Nanobody design against the YlbF family regulator from Sharpea

Target sequence: MRKILARWSKSRLRILRHGHLKVSRLPNTKEIALKLNQALLAEEAVKAFQHYEALIKEHKELAQSEKQIKLLQQDLLQAKVHDDDNYESLNKQYHEAYEAFTNHPLVVNYLQLKEEVNDLLLEVEAIINNGLAIDIDL

Starting nanobody, numbered sequentially along the chain: EVQLVESGGGQVETGGSLRLSCQASGSTDSIEMQAWFRQRPGKEREFVATILNPIGYKTYGSSVKGRFTISRDNAKSTVYLQMNSLKPEDTAVYYCYALSKDDESWGQGTQVTVSS

The two are predicted to dock like this:
Amino acid sequence: MRKILARWSKSRLRILRHGHLKVSRLPNTKEIALKLNQALLAEEAVKAFQHYEALIKEHKELAQSEKQIKLLQQDLLQAKVHDDDNYESLNKQYHEAYEAFTNHPLVVNYLQLKEEVNDLLLEVEAIINNGLAIDIDL
Amino acid sequence: EVQLVESGGGQVETGGSLRLSCQASGSTDSIEMQAWFRQRPGKEREFVATILNPIGYKTYGSSVKGRFTISRDNAKSTVYLQMNSLKPEDTAVYYCYALSKDDESWGQGTQVTVSS
């Protein structure tokens, strides 16, 4: 605990492999993480994303379209493996179904909001990593 | 069931503005989301703008963000698309869309033509 300021020093990046650094999270750290989660849940983009996710889950036609696309994808793979003469017909059906699904108003907005939420989470991750002076890929 | 009628299309010069309207009738209390899509010549229908009920969260396609604004007048059951700084590539048939829990509805479309 007495080493928290030392852990945040840029010139002394200490890997969390030391024994006392492996201890349970400090009560203050857990409370701050819960507050961060509440702040994320309060973001309008996160609320909108959760709302679209619920709408998609309730949409039976989209669920059926997704299942059909997966079956067409399996049939297309089999036709390619066996040099089936219907490969081009199956390929056309697959791409038409895929385009219709990904252009559906719910799916378009869901995917755009998913990207917005993902970008928000990446920004939070970057702030944390910069403060720790840690490159995760290292 | 929800019925949608678009209006406000027409011809305008590059840099001009148009406002599209989409009036909803029928079971409008259950509308979850309303949107504008467009179909440019020779292309698939594409997303333009959305407004999510009831929170009013607005989403825009990247090619129109900053130029187009979606808005809603609940008293008139009408959604608008304000289109500013129009470009020839905005030429399309514009479609209004509404999602209710049990129904999806599309309007018949309104032509927007932007001349050079």
């Amino acid at each position: 605990m007495r080493k928290i300021l030392a852990r945040w020093s840029k010139s002394r990046l200490r890997i969390l492999r030391h024994g006392h650094l492996k201890v349970s999270r400090l009560p203050n750290t857990k409370e701050i993480a819960l507050k961060l989660n509440q702040a994320l849940l309060a973001e309008e983009a996160v609320k909108a994303f959760q709302h679209y996710e619920a709408l998609i889950k309730e949409h039976k036609e989209l669920a059926q379209s997704e299942k059909q696309i997966k079956l067409l994808q399996q049939d297309l793979l089999q036709a390619k493996v066996h040099d089936d003469d219907n490969y081009e017909s199956l390929n056309k059906q697959y791409h038409e179904a895929y385009e219709a699904f990904t252009n559906h108003p719910l799916v378009v907005n869901y995917l755009q909001l998913k990207e917005e939420v993902n970008d928000l989470l990446l920004e939070v991750e970057a702030i944390i990593n910069n403060g720790l002076a840690i490159d995760i890929d290292l | 069931e929800v019925q949608l009628v678009e209006s406000g299309g027409g011809q305008v010069e590059t840099g001009g503005s148009l406002r599209l309207s989409c009036q909803a009738s029928g079971s409008t209390d259950s509308i979850e989301m309303q949107a504008w899509f467009r179909q440019r010549p020779g292309k698939e229908r594409e997303f333009v703008a959305t407004i999510l009920n009831p929170i009013g969260y607005k989403t825009y396609g990247s090619s129109v963000k900053g130029r187009f604004t979606i808005s809603r007048d609940n008293a008139k059951s009408t959604v608008y698309l304000q289109m500013n700084s129009l470009k020839p590539e905005d030429t399309a048939v514009y479609y209004c869309y509404a999602l209710s829990k049990d129904d999806e509805s599309w309007g018949q479309g309104t032509q927007v033509t932007v001349s050079s």

All structures and changes in binding here are predictions, not measurements.

The first step is Glu32Asp/Tyr57Phe/Thr59Ile/Tyr97Phe. Binder Glu32, Thr59 and Tyr97 touch target Leu55, Gln112 and Pro105, respectively. Binder Tyr57, in CDR2, lies against target Glu44, Ala45, Ala48 and Leu113 and hydrogen-bonds to Glu116. The variant is predicted to bind far less tightly than the starting design, with no reliable pose. Phenylalanine lacks the hydroxyl to bond with Glu116, one possible cause among several.

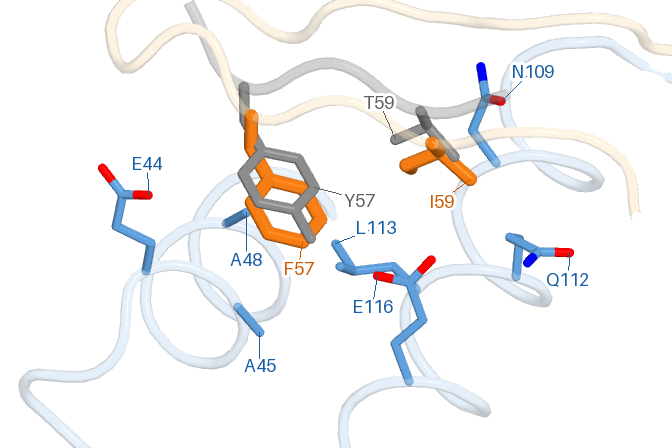
Tyr57Phe and Thr59Ile near target Ala48, Gln112 and Glu116, with old side chains gray, new ones orange and target residues blue. The close-ups each come from a single predicted structure, whose polar contacts are dashed; a bond that most other predictions lack is treated as absent in the text.

Next comes Leu52Pro/Tyr97Trp/Leu99Tyr/Glu104Asp. Binder Leu52 sits against target Ala48, His51 and Tyr52. In CDR3, Tyr97 meets target Pro105, Leu99 meets Leu106, and Glu104 hydrogen-bonds to His59 and His104. The variant shows a large loss in computed affinity and no dependable placement. Proline may distort CDR2, or tryptophan may crowd Pro105.

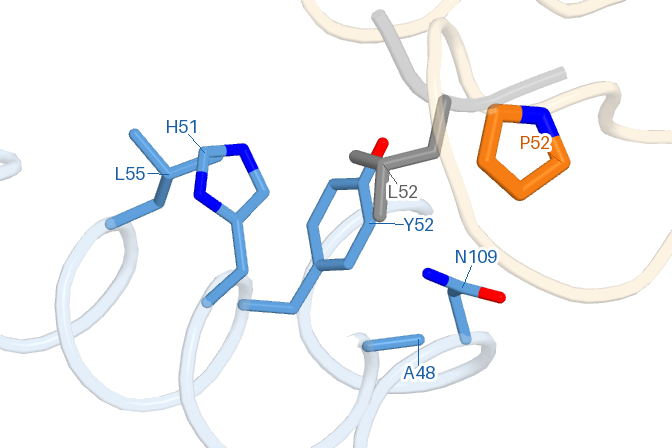
Leu52Pro beside target Ala48, His51 and Tyr52.

Leu52Met/Tyr57Asp changes both CDR2 residues that flank target Ala48. It likely disfavors complex formation strongly, and its pose is uncertain. Aspartate gives up the ring and would bring negative charge near target Glu44 and Glu116, a plausible penalty.

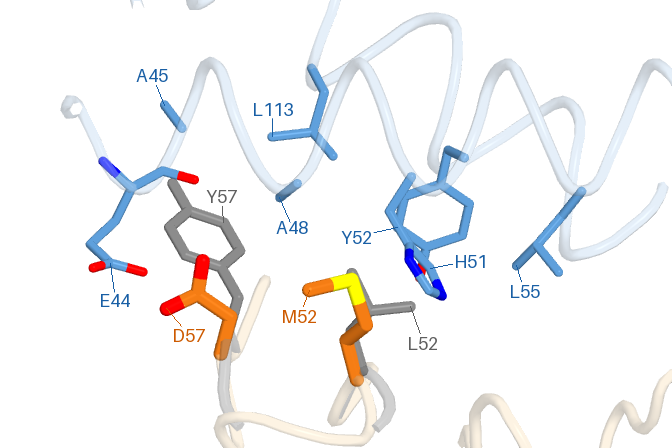
Leu52Met and Tyr57Asp overlaid on the earlier pose, near target Glu44, Ala48 and Tyr52.

Asn53Thr/Tyr57Asn alters a CDR2 residue that only grazes target His51, along with the tyrosine bonded to target Glu116. The predicted outcome is a large loss of affinity, without a settled pose. Asparagine is neutral, so the likelier problem is a side chain too short and polar to replace the ring.

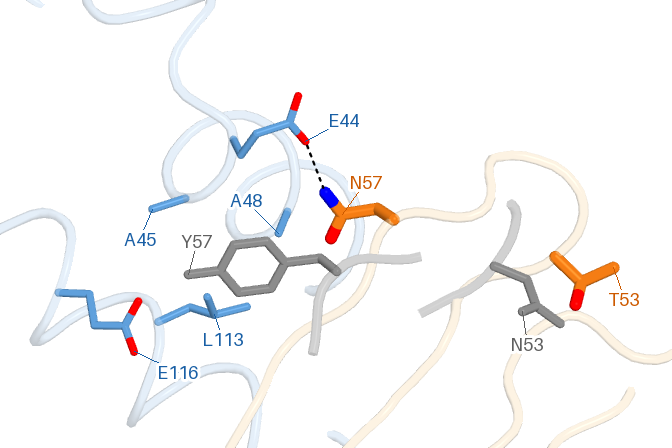
Tyr57Asn and Asn53Thr with target Ala48, Leu113 and Glu116.

Glu32Tyr/Asn53His puts rings at binder positions that touch target Leu55 and brush His51. Against the target, this makes for a much worse predicted binder, with no trustworthy pose. Added bulk may fit poorly along this helix, though the contacts do not establish that.

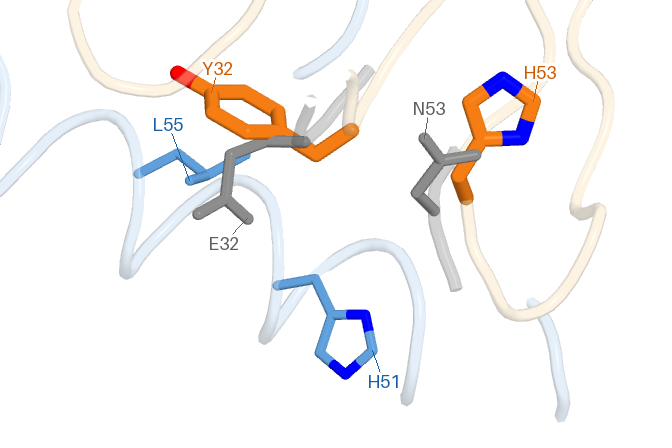
Glu32Tyr and Asn53His near target His51 and Leu55.

In Glu32Leu/Thr50Asn/Leu52Met/Tyr97Leu, binder Thr50 starts out hydrogen-bonded to target Asn109, while the others contact target Leu55, the patch around Ala48, and Pro105. Against the best design so far, still the starting one, the variant is predicted to be a far poorer binder and cannot be placed reliably. Disturbing the Asn109 bond or removing the ring from Pro105 could each contribute.

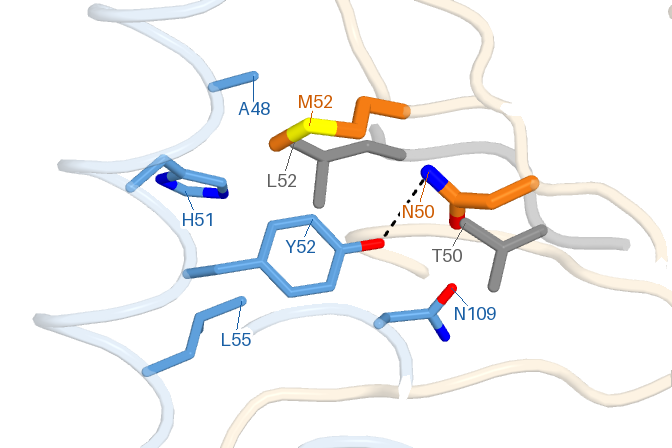
Leu52Met and Thr50Asn near target Ala48, Tyr52 and Asn109.

Ile55Met/Ser100Ala changes a CDR2 residue that touches target Ala48 and a CDR3 residue with no lasting contact. The modelled complex is tighter than that of the best design so far, and both mutations carry forward. Met55 reaches target Glu44 and Lys47 as well as Ala48, while Ala100 stays off the target. Wider coverage of the helix may explain the gain, although the mutations are not separated. Binder Glu44 also comes near the like-charged target Glu99.

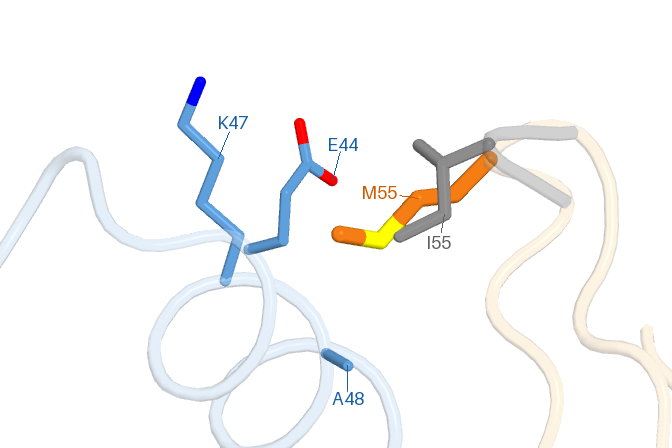
Ile55Met against target Glu44, Lys47 and Ala48.

Met33Gly/Met55Ile removes the CDR1 side chain lying on target Tyr52, Pro105 and Leu106, and returns the residue on target Glu44, Lys47 and Ala48 to isoleucine. The variant shows a large loss in predicted affinity and has no credible pose. The starting design docks with Ile55, so suspicion falls on glycine leaving a hydrophobic patch uncovered.

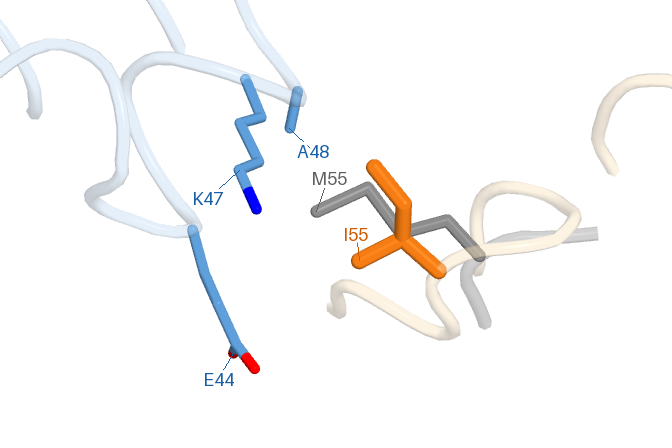
Met55Ile beside target Glu44, Lys47 and Ala48.

Tyr57Thr/Leu99Ile puts beta-branched residues in place of the binder tyrosine spanning target Ala48 to Glu116 and the leucine on target Leu106. It likely weakens the complex greatly, and no pose is well supported. Threonine has a hydroxyl but probably lacks the reach to use it as tyrosine does.

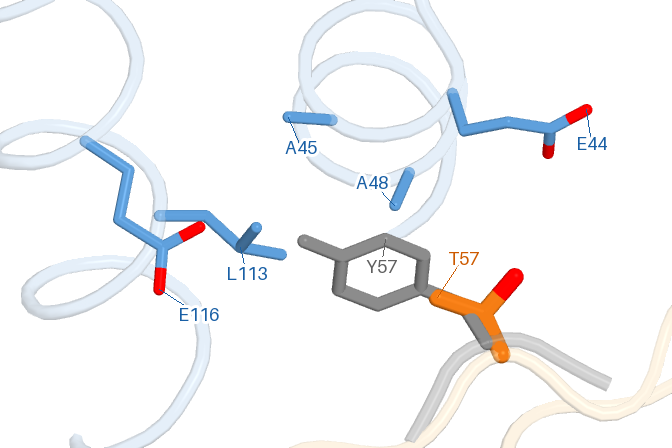
Tyr57Thr overlaid on the earlier pose, near target Ala48, Leu113 and Glu116.

Leu99Tyr/Glu104Asp revisits CDR3, where Leu99 touches target Leu106 and Glu104 bonds to target His59 and His104, close to the like-charged Glu61. The predicted outcome is a gain of affinity, and both mutations are kept. Tyr99 adds contact with His59 while retaining Leu106, and Asp104 keeps the histidine bonds, still near Glu61. The ring plausibly covers more surface than leucine. This pair also appears in the second step, which points to Leu52Pro or Tyr97Trp as the trouble there.

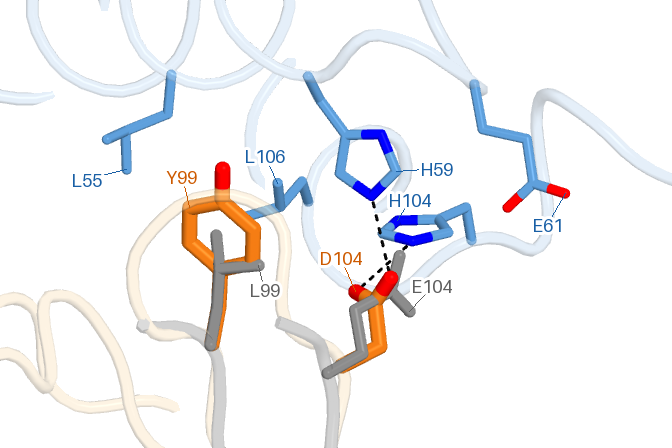
Glu104Asp and Leu99Tyr among target His59, Glu61, His104 and Leu106.

Tyr57Trp/Tyr97Thr/Tyr99Gly/Asp102Pro replaces the binder tyrosines on target Ala48, Pro105 and Leu106, plus an aspartate that now hydrogen-bonds to target His59 and the Lys60 backbone. The result is a far worse predicted binder with an unresolved pose. CDR3 loses much of its aromatic surface, but no single mutation can be blamed.

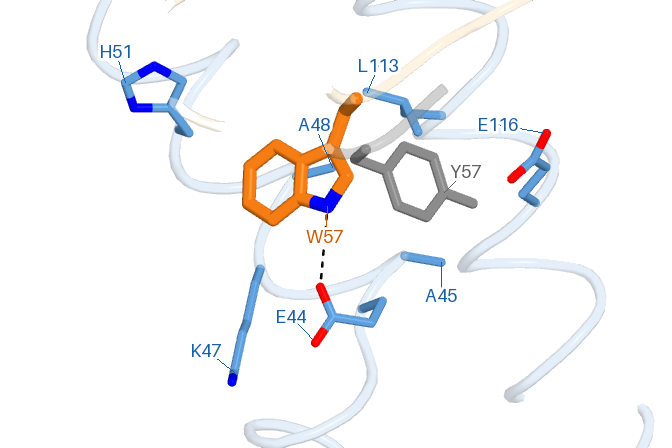
Tyr57Trp near target Glu44, Ala48, Leu113 and Glu116.

In Leu52Thr/Pro54Glu/Tyr99Phe/Asp102Glu, binder Leu52 starts on target Ala48, His51 and Tyr52, Pro54 skims His51, Tyr99 covers His59 and Leu106, and Asp102 bonds to His59 and Lys60. Against the best design so far, this is predicted to be a poorer binder. Thr52 loses Ala48, Glu54 makes no stable contact, and Glu102 trades its hydrogen bonds for contact with target Glu58. Phe99 keeps its partners and adds target Leu55. Elsewhere, binder Met33 leaves Pro105, Met55 leaves Glu44, and Thr59 moves from Gln112 to bond with Asn109. Thinner packing around CDR2 may be the cost.

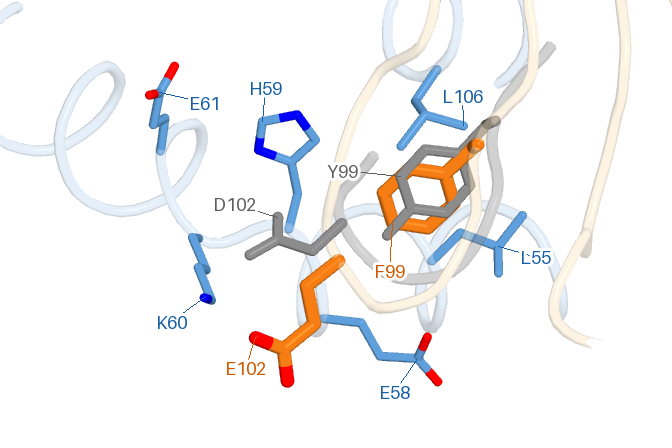
Tyr99Phe and Asp102Glu near target Leu55, Glu58, His59 and Lys60.

Met55Leu/Lys58Leu changes the binder residue on target Glu44, Lys47 and Ala48 and a CDR2 lysine with no regular partner. The complex is predicted to be about as tight as that of the best design so far, and neither mutation is kept. Leu55 holds Lys47 and Ala48 but loses Glu44, Leu58 stays clear, and the backbone of binder Asn53 gains a hydrogen bond to target His51. Contact with Glu44 from position 55 therefore seems dispensable.

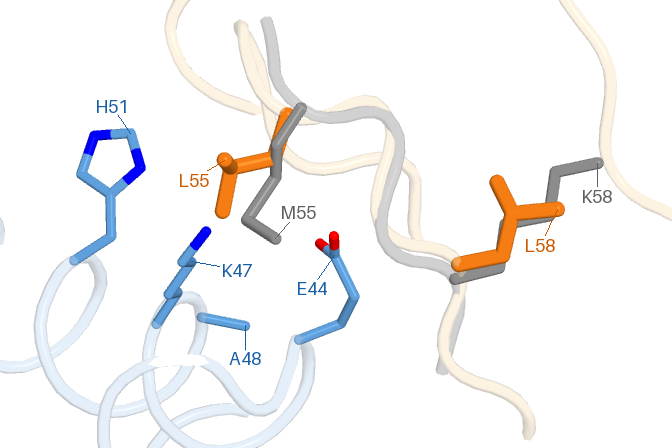
Met55Leu and Lys58Leu with target Glu44, Lys47, Ala48 and His51.

Leu52Ile/Tyr57Trp reshapes the binder pair around target Ala48 while keeping one aliphatic and one aromatic. Computed affinity falls sharply, and no convincing pose emerges. This patch probably demands a particular shape as well as hydrophobicity.

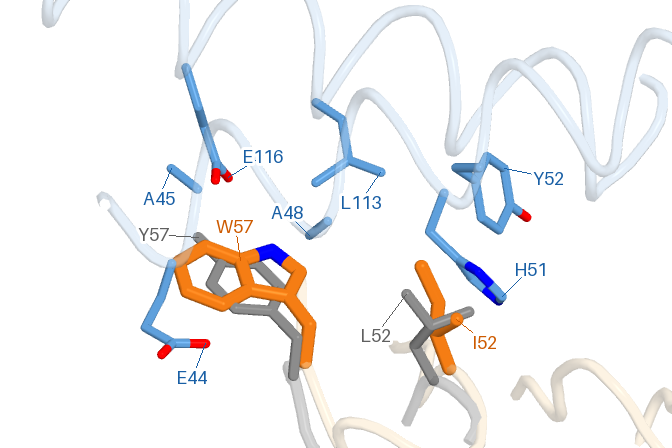
Tyr57Trp and Leu52Ile near target Ala48, Tyr52 and Glu116.

Tyr57Ile/Tyr97Val exchanges the binder rings on target Ala48 and Pro105 for branched aliphatic groups. It likely disfavors complex formation heavily, leaving the pose undetermined. Neither offers a flat face, and isoleucine cannot hydrogen-bond to target Glu116.

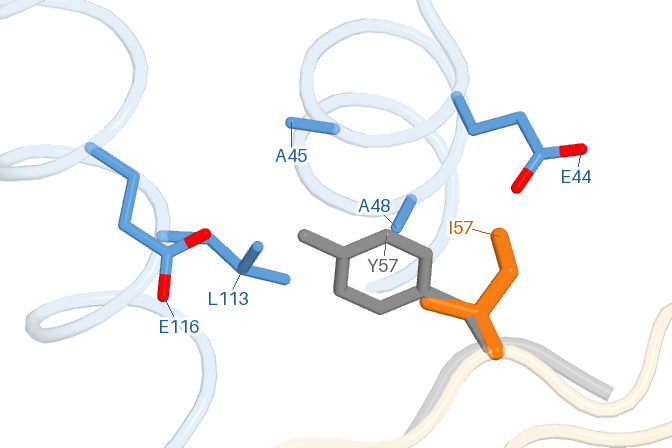
Tyr57Ile overlaid on the earlier pose, near target Ala48, Leu113 and Glu116.

In Gln34Val/Pro54Ala/Lys101Gly/Asp102Gly, binder Gln34 and Lys101 have no persistent contacts, Pro54 grazes target His51, and Asp102 bonds to target His59 and Lys60. The predicted outcome is a gain of affinity, and all four mutations carry forward. Ala54 still grazes His51, while Val34 and the glycines stay off the target. Asp102's bonds disappear and binder Met33 loses Pro105, but Asp104 now nestles against target His59 and His104. The glycines may let CDR3 settle better, though the contacts explain the gain poorly.

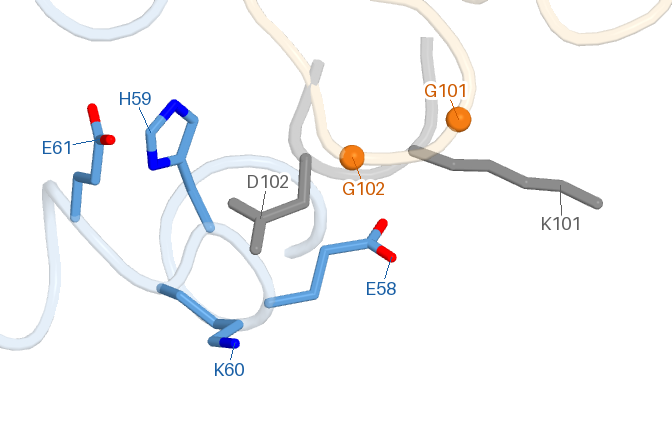
Asp102Gly and Lys101Gly near target Glu58, His59, Lys60 and Glu61.

Met33Phe/Leu52Ile/Tyr57Arg/Thr59Ser changes binder residues resting on target Tyr52 and Leu106, on either side of Ala48, and on Gln112. It makes for a much worse predicted binder. Phe33 adds target Pro105 and Asn109, binder Glu32 gains hydrogen bonds to His51 and Tyr52, and Arg57 forms a salt bridge with Glu116. However, Ile52 shifts to target Tyr52 and Leu113, and Arg57 keeps only Ala45 of the ring's packing partners, so both leave Ala48. Ser59 hardly reaches Gln112, binder Tyr60 loses its backbone bond to that residue, and Phe47 leaves Asn109. The new contacts apparently cannot repay these losses.

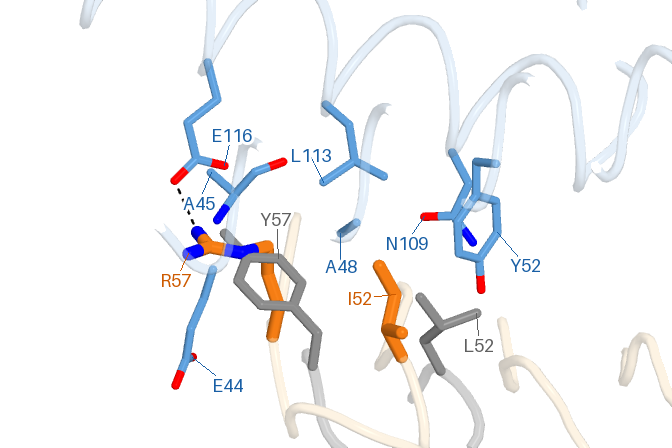
Tyr57Arg and Leu52Ile near target Ala45, Tyr52, Leu113 and Glu116.

Lys58Leu/Asp103Lys changes binder residues in CDR2 and CDR3 that have no consistent target contact. Against the best design so far, it is predicted to leave binding essentially unchanged and is not kept. Neither new side chain engages the target, which probably explains the indifference to charge.

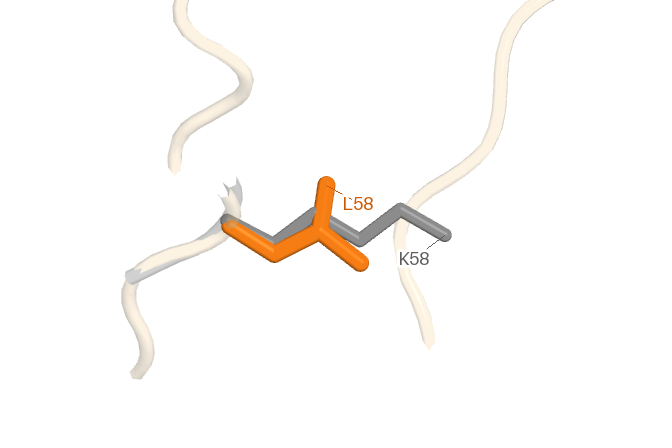
Lys58Leu, with no target residue close enough to be drawn.

The best design overall carries Gln34Val/Pro54Ala/Ile55Met/Leu99Tyr/Ser100Ala/Lys101Gly/Asp102Gly/Glu104Asp. It is predicted to bind far better than the start, with moderate confidence in the modelled interface.

Final sequence: EVQLVESGGGQVETGGSLRLSCQASGSTDSIEMVAWFRQRPGKEREFVATILNAMGYKTYGSSVKGRFTISRDNAKSTVYLQMNSLKPEDTAVYYCYAYAGGDDSWGQGTQVTVSS

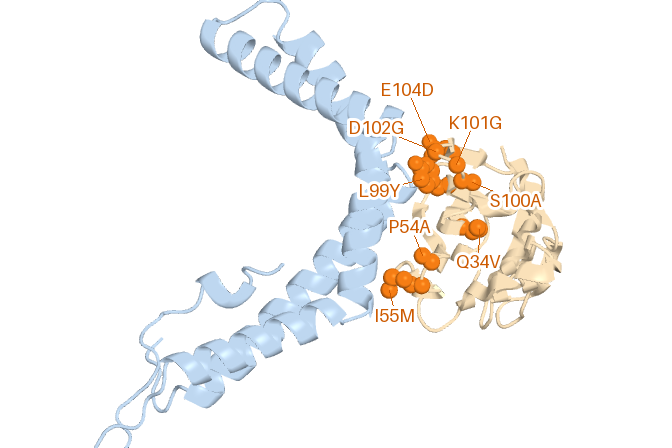
The whole final complex, with the target pale blue, the binder pale orange and side chains that differ from the start as orange spheres.

The predictions favor a binder that covers the target's helical face around Ala48 with Leu52 and Tyr57, the tyrosine also bonding to target Glu116. They favor Met33 on target Tyr52 and Leu106, and aromatic Tyr97, with framework Phe37 and Trp106, around target Pro105. Every variant that changes binder position 33, 52, 57 or 97 fares worse, although always alongside other mutations. The best design also retains Phe47 on target Val108 and Asn109, Thr50 bonded to Asn109, and Thr59 and the Tyr60 backbone at Gln112.

The predicted gains come around this core: methionine at binder position 55 reaching target Lys47, with leucine apparently comparable; tyrosine at 99 across target Leu55, His59 and Leu106; aspartate at 104 bonded to target His59 and His104; and small residues at 100 to 102. Binder positions 58 and 103 appear tolerant. The predictions argue against uncovering target Ala48, stripping side chains from the Pro105 and Leu106 patch, or trading the Tyr57 ring for a charge, even one that makes a salt bridge.